Residue replacements in a minibinder against a CENP-V/GFA domain-containing protein

The target is a CENP-V/GFA domain-containing protein from a Rhodospirillaceae bacterium.

Target sequence (possibly a single domain): MVFENAVVPADLEIRSCGCGFCTRHGARTITDPAGHLELHAAGDAAMIYRFAMGITDFIICRACGCYMGALMEDDDDLFGIVNSRMLDDRGCFDGAATSRDYSAEDEEGRRARRRATWTPVTWRHDTDVA

Starting binder sequence: GRRREVLLMIRFSFTSKKGRPLYLDIIVSEDDDGVPYHGFVYRDAETDEVLAEVELSPRIRNAREVSAEFLRAIREVAN

In silico complex, binder last:
């Protein structure tokens, strides 16, 4: 087993939100509005946590306890981010994270920003194991 | 053998600087003893070829060894 640098292309934006949740988790999130995300969770492996406005599903892995990423449903679309901090090699994400303060946003503004900057989710599947 | 079960997987599809379509698969699995671990797989999205794979222990780090050639190959593909 070899510990490797996972490389995030230089054009992926890395953000560091200043809210209490993100700072306590040390979250450094990656997004690509031109890319896409697919999510798969078996049984109850993806614990959903919500706070504040309640528009964001924060995904905590029940098995390992890591904050994995977050989702927001906006109309019939789904958008997401991935927390790069749960990857174990600091060299994997050597781009500087841009600090952001979103505390002044209302719900409409937050949804508009995320629709423009988050990654479209093209597949989400919670599988009951037969 | 293979890990017993994939519990959670996030696939991030993107294009490298060189225009290569890639998957970054972030996977949480459970071993035969029920102990969770996670890792990630870099994969060519057109050929399905595994370009790099890291399996992390359930502990914070398992930094045993990293081949310089392997790291160079990952950087070449991803950038």
């Amino acid at each position: 087993m070899v510990f490797e640098n996972a490389v995030v292309p230089a054009d992926l934006e890395i953000r560091s939100c200043g809210c209490g949740f993100c700072t306590r988790h040390g979250a450094r999130t990656i997004t690509d509005p031109a890319g896409h995300l697919e999510l798969h969770a078996a049984g109850d492996a993806a614990m959903i946590y919500r706070f504040a406005m309640g528009i964001t599903d924060f995904i905590i892995c029940r098995a390992c306890g890591c904050y994995m990423g977050a989702l927001m449903e906006d109309d019939d679309d789904l958008f997401g981010i991935v927390n790069s901090r749960m990857l174990d090699d600091r060299g994997c994400f050597d781009g500087a994270a841009t600090s952001r303060d979103y505390s002044a946003e209302d719900e409409e503004g937050r949804r508009a920003r995320r629709r423009a900057t988050w990654t479209p989710v093209t597949w989400r599947h919670d599988t009951d194991v037969a | 053998g293979r890990r017993r079960e994939v519990l959670l997987m996030i696939r991030f599809s993107f294009t490298s600087k060189k225009g290569r379509p890639l998957y970054l698969d972030i996977i949480v699995s459970e071993d035969d003893d029920g102990v969770p671990y996670h890792g990630f797989v870099y994969r060519d999205a057109e050929t399905d070829e595994v370009l790099a794979e890291v399996e992390l222990s359930p502990r914070i780090r398992n930094a045993r060894e990293v081949s310089a050639e392997f790291l160079r190959a990952i950087r070449e593909v991803a950038n």

All structures and binding effects described here are computed predictions, not measurements.

1. F12L/H38G/I74T leaves predicted binding about unchanged. Binder F12 lies against target L12, I30, T31, D32, L37 and T119, whereas the smaller leucine reaches only target L12 and L37. Glycine gives up the hydrogen bond from binder H38 to the target M86 backbone, and threonine loses target V7. The binder repositions, which may offset these losses. The starting design remains the current lead.

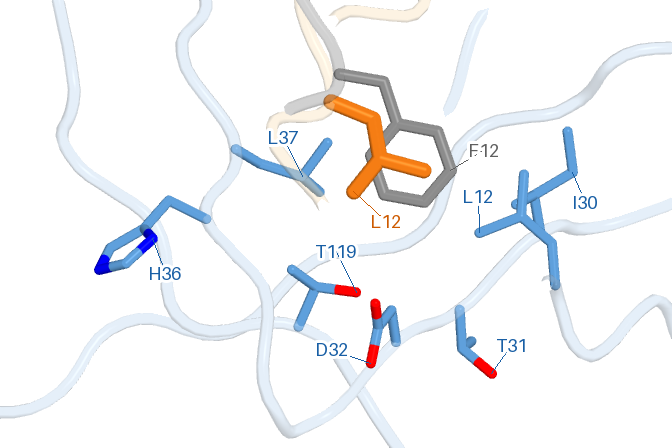
F12L near target L12, I30, D32 and L37, with the old side chain gray, the new one orange and target residues blue. Throughout, dashed lines are the polar contacts of just the one model drawn; the description keeps to bonds found in a majority of the models.

2. R75T performs on a par with the current lead in silico and is not kept. The arginine, on the binder's helix, only grazes target V7, so little seems to be lost when threonine makes no lasting contact.

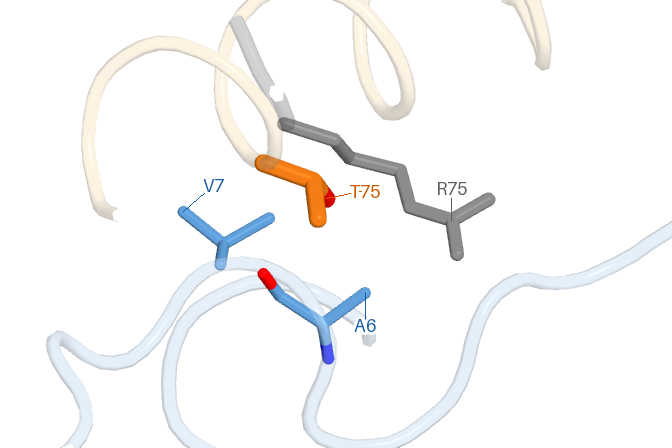
R75T beside target A6 and V7.

3. E5R brings neither a predicted gain nor a loss and is set aside. Neither charge engages the target steadily from this spot on the binder's first strand. As the pose moves, binder K17 meets target D11 and binder F14 leaves target P9.

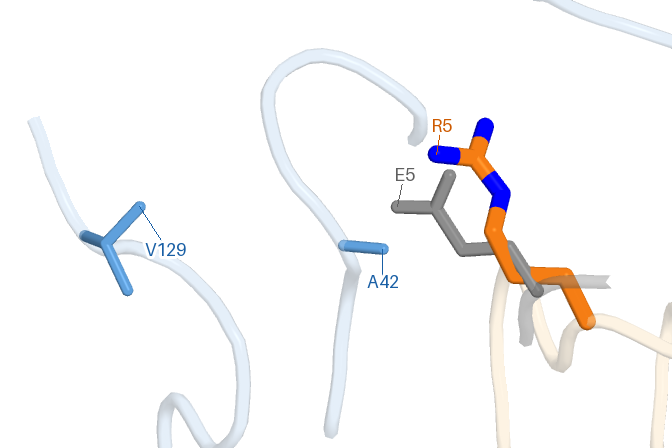
E5R with target A42 and V129.

4. With F40W, predicted binding is essentially unchanged, and the current lead stands. On the binder's third strand, the larger ring keeps target L87 and trades target C92 for F93, while a shift brings binder R64 against target R90. Extra aromatic bulk appears to offer no advantage here.

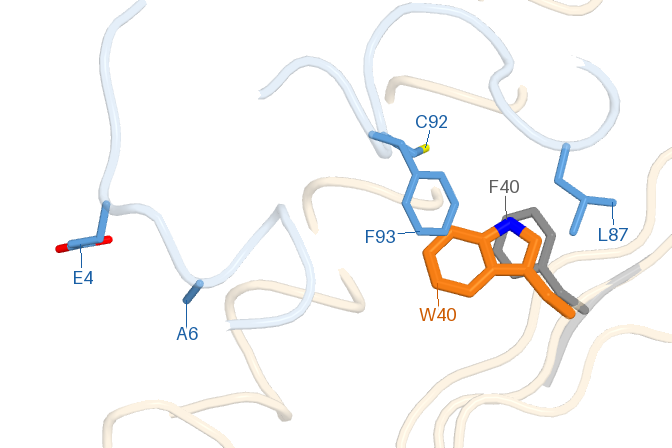
F40W among target L87, C92 and F93.

5. E5L is expected to bind about as well as the current lead and is not retained. Leucine merely brushes target V129. Acidic, basic and hydrophobic residues thus fare alike at binder position 5, consistent with a peripheral site.

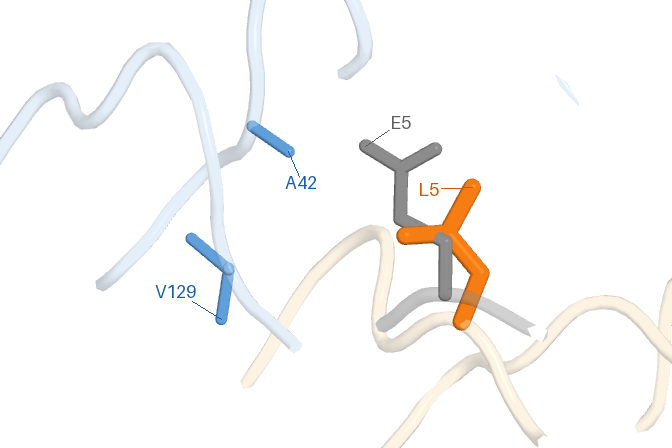
E5L with target A42 and V129.

6. E65Y gives a predicted gain and becomes the current lead. The glutamate, on the binder's helix, scarcely reaches target V2, and tyrosine has no stable target partner. Binder K17 picks up target D11, but that also occurs without benefit in round 3, so the contacts do not explain the gain.

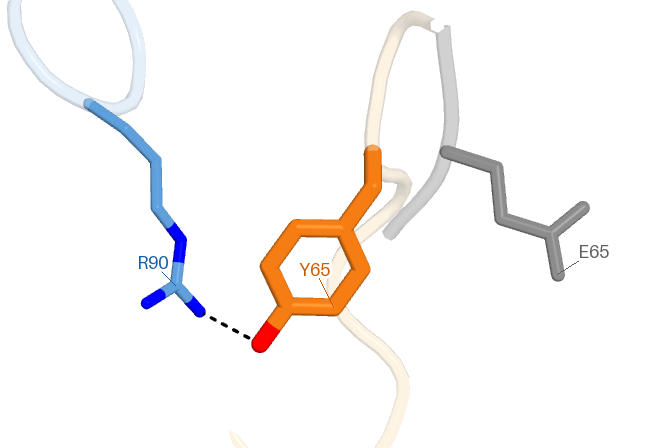
E65Y near target R90, with the old binder superposed on the new pose.

7. R64I produces a large predicted loss and is discarded. Neither side chain at this helix position contacts the target steadily, yet the binder moves. Binder L8 exchanges target L39 and A46 for A41, binder V28 loses target M68, and binder A52 meets target F3. The effect is presumably indirect, perhaps because β-branched isoleucine suits a helix less well than arginine.

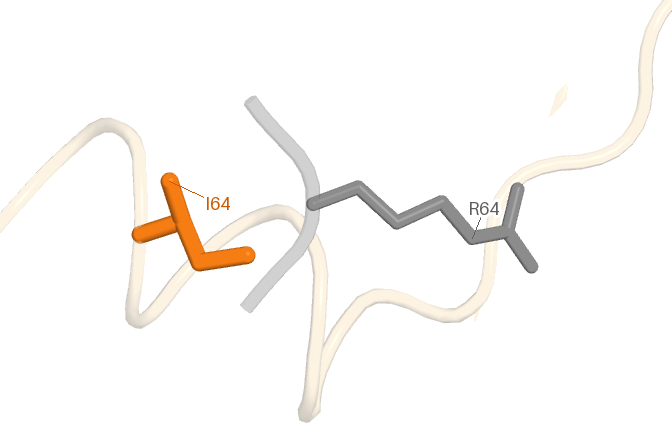
R64I, with the old binder superposed on the new pose and no target residue near enough to draw.

8. H38W makes no appreciable difference to predicted binding and is not adopted. On the binder's third strand, histidine touches target C64 and M86, while tryptophan keeps only M86. Binder A78 also parts from target P9. Together with round 1, this suggests that binder position 38 tolerates very different sizes.

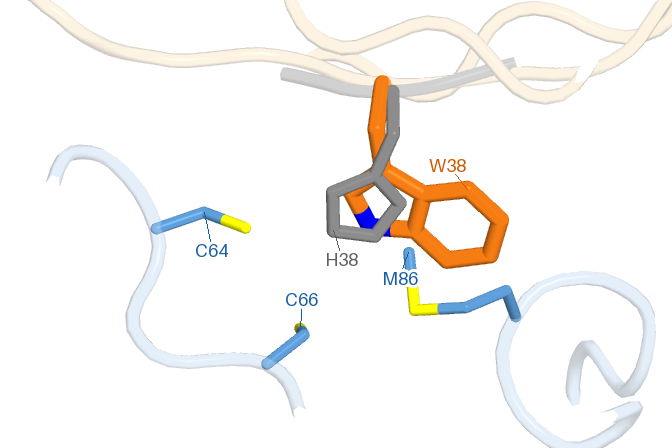
H38W beside target C64, C66 and M86.

9. M9L/F40Q/A78L outperforms the current lead in silico and succeeds it. Binder L9 keeps the main-chain hydrogen bond to target H40 but not methionine's packing there. Binder F40 rests against target V7, L87 and F93; glutamine instead lies against target L87 and D88, hydrogen-bonding to the aspartate's backbone and side chain. On the helix, binder position 78 moves from target P9 to F93.

In the shifted pose, binder L56 and V66 also reach target D88, while binder K17 releases target D11. An amide plausibly suits this acidic target loop better than a phenyl ring, but no replacement here can be credited separately.

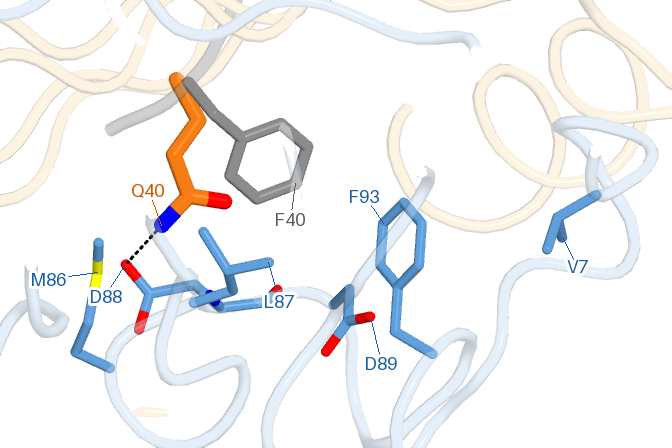
F40Q among target V7, L87, D88 and F93.

10. R11M sharply reduces predicted binding and is dropped. Methionine preserves the first strand's main-chain hydrogen bond to target E38 and adds packing against it. However, the pose changes, separating binder Q40 and V66 from their packing against target D88, and binder L71 from target D89. Arginine's charge may help orient the binder near acidic target E38, although no salt bridge is modelled.

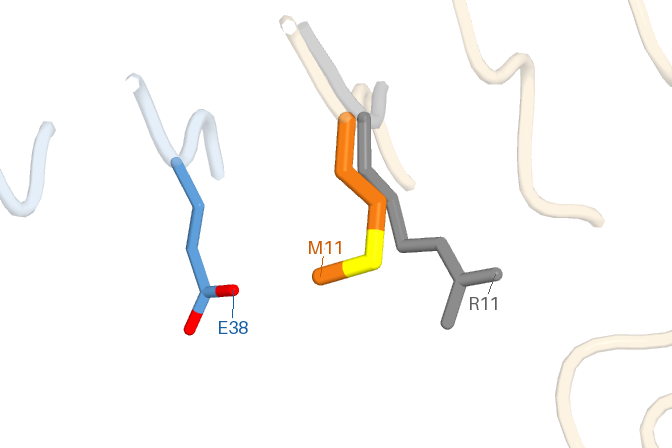
R11M beside target E38.

11. S67V is expected to be a stronger binder and is carried forward as the current lead. Serine at this helix position has no steady target contact, and valine only skims target D88. Binder V54 and F70 now meet target D88, and binder K17 regains target D11. Binder P36, H38 and Q40 lose packing against target A63, C64 and D88, respectively. Valine may act mainly by adjusting how the helix sits.

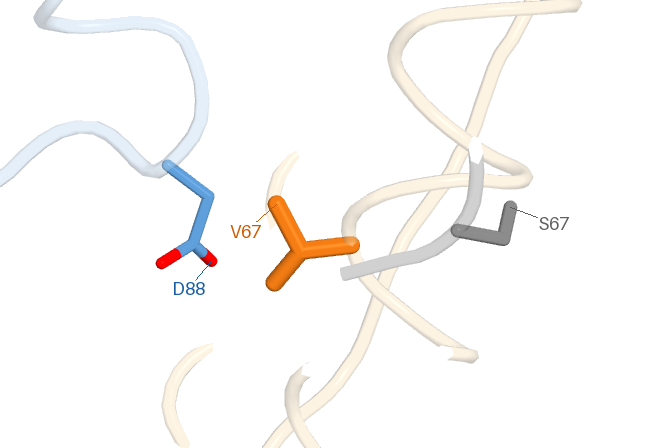
S67V beside target D88.

12. L8E/R11F/Y42L underperforms severely in silico and is rejected. The variant cannot be placed reliably on the target, so only the earlier contacts offer clues. Glutamate would put a charge where binder L8 nestles against target A41, C61 and M68. Phenylalanine removes the positive charge near target E38, and leucine cannot reproduce the hydrogen bond from binder Y42 to target D89. Any of these could contribute.

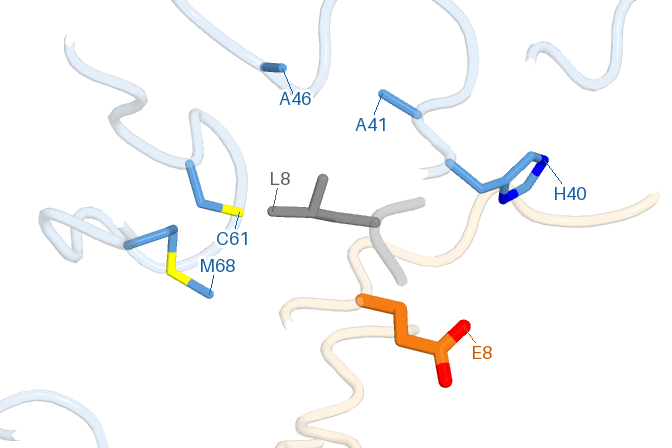
L8E near target A41, C61 and M68, with the variant superposed on the earlier design's pose.

13. R11M/V28A/I74D is expected to be a much weaker binder, so the current lead stays. Methionine again lies against target E38. On the second strand, alanine reduces valine's packing with target C61 and C64 to a glancing touch. The binder reorients, and its position 74 leaves target D89 to hydrogen-bond with target H40 and H125, while binder F70 loses target D88 and D89. Repulsion between aspartates is plausible, but R11M alone gives a large predicted loss in round 10 and might suffice.

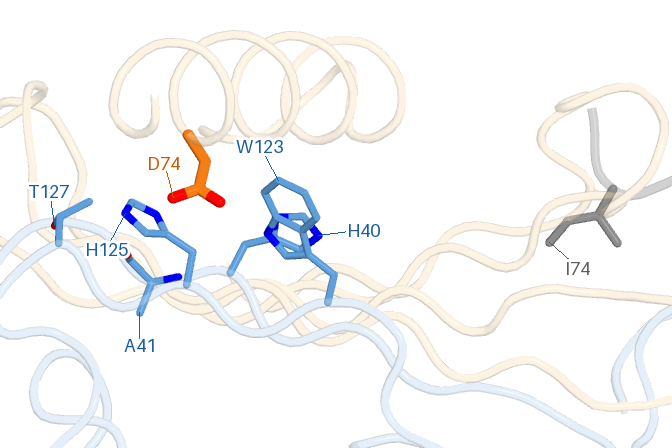
I74D near target H40 and H125, with the old binder superposed on the new pose.

14. F14R causes a large predicted loss and is not kept. The phenyl ring on the binder's first strand covers target P9, A10 and L12, whereas arginine retains only P9. This nonpolar stretch of loop probably accommodates a flexible, charged side chain poorly, and a new contact between binder L78 and target V7 does not compensate.

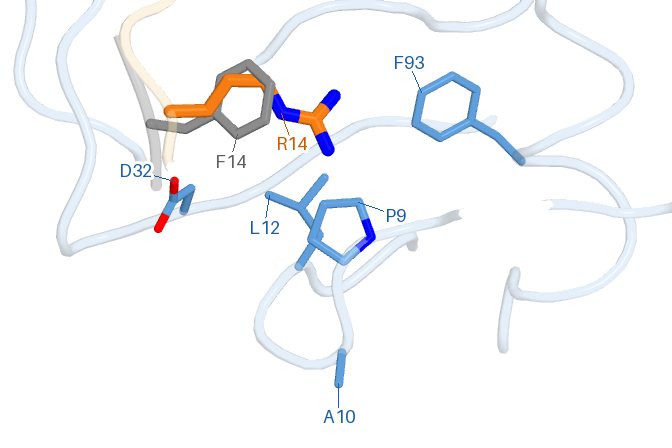
F14R among target P9, A10 and L12.

15. Predicted binding is reduced by E30V, which is set aside. Glutamate on the binder's second strand rests against target A63, which the shorter valine hardly reaches. Farther away, binder F12 and F14 both leave target L12, the former gaining target P9 and the latter target V7 and V8, and binder K17 loses target D11. This rearrangement may matter as much as the local change.

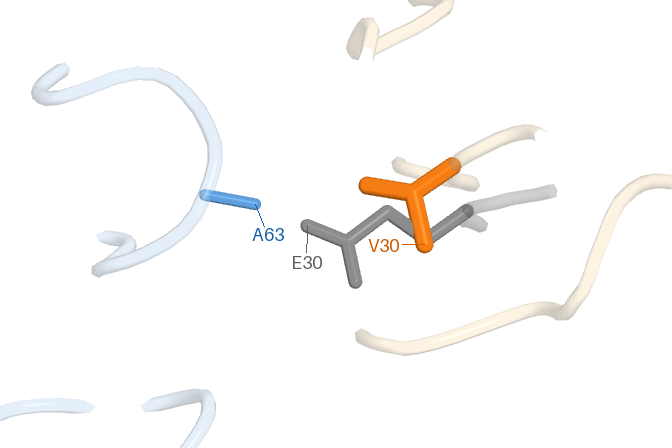
E30V beside target A63.

16. S13A/I26M/I74P falls far short of the current lead in silico and is discarded. Alanine keeps serine's packing and main-chain hydrogen bond with target H36. Methionine, on the second strand, retains target M86 and L87 and adds V82. In an altered pose, proline loses isoleucine's contact with target D89 and only grazes target V2 and F3, and the hydrogen bond from binder Q40 to target D89 disappears. Proline may distort the helix, although its effect is not isolated.

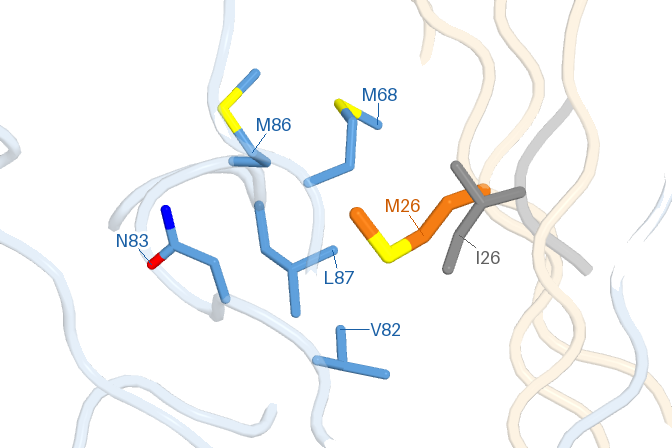
I26M among target V82, M86 and L87.

The best design is that of round 11, which carries M9L/F40Q/E65Y/S67V/A78L. It is expected to be a much stronger binder than the starting design, and its interface is modelled with confidence.

Final binder sequence: GRRREVLLLIRFSFTSKKGRPLYLDIIVSEDDDGVPYHGQVYRDAETDEVLAEVELSPRIRNARYVVAEFLRAIREVLN

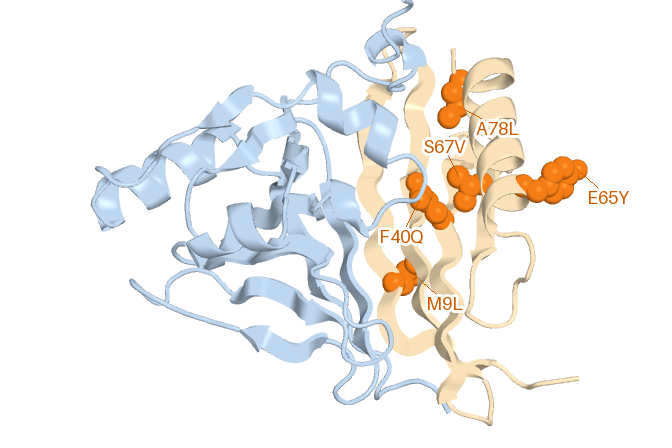
The final complex, with the target pale blue, the binder pale orange and side chains that differ from the start as orange spheres.

The predictions favor a binder strand that pairs with the target backbone, through binder positions 7, 9, 11 and 13 opposite target A42, H40, E38 and H36. The intervening side chains are hydrophobic: binder L8 and I10 lie around target M68, while binder F12 and F14 meet target L12. Phenylalanine is preferred to arginine at binder position 14, and arginine to methionine at 11. On the second strand, aliphatic I26 and V28 cover target M86, L87, C61 and C64, and glutamate is preferred to valine at position 30.

At target D88 and D89, the favored design offers hydrogen-bond donors, binder Q40 and Y42, flanked by nonpolar V54, F70, L71 and I74. Binder Y65 and V67 are favored despite little direct contact, while positions 5, 38 and 75 appear permissive. The predictions argue against isoleucine at binder position 64 and, less certainly because the replacements come in combination, against acidic residues at 8 or 74, proline at 74, a trimmed side chain at 28 and loss of the donor at 42.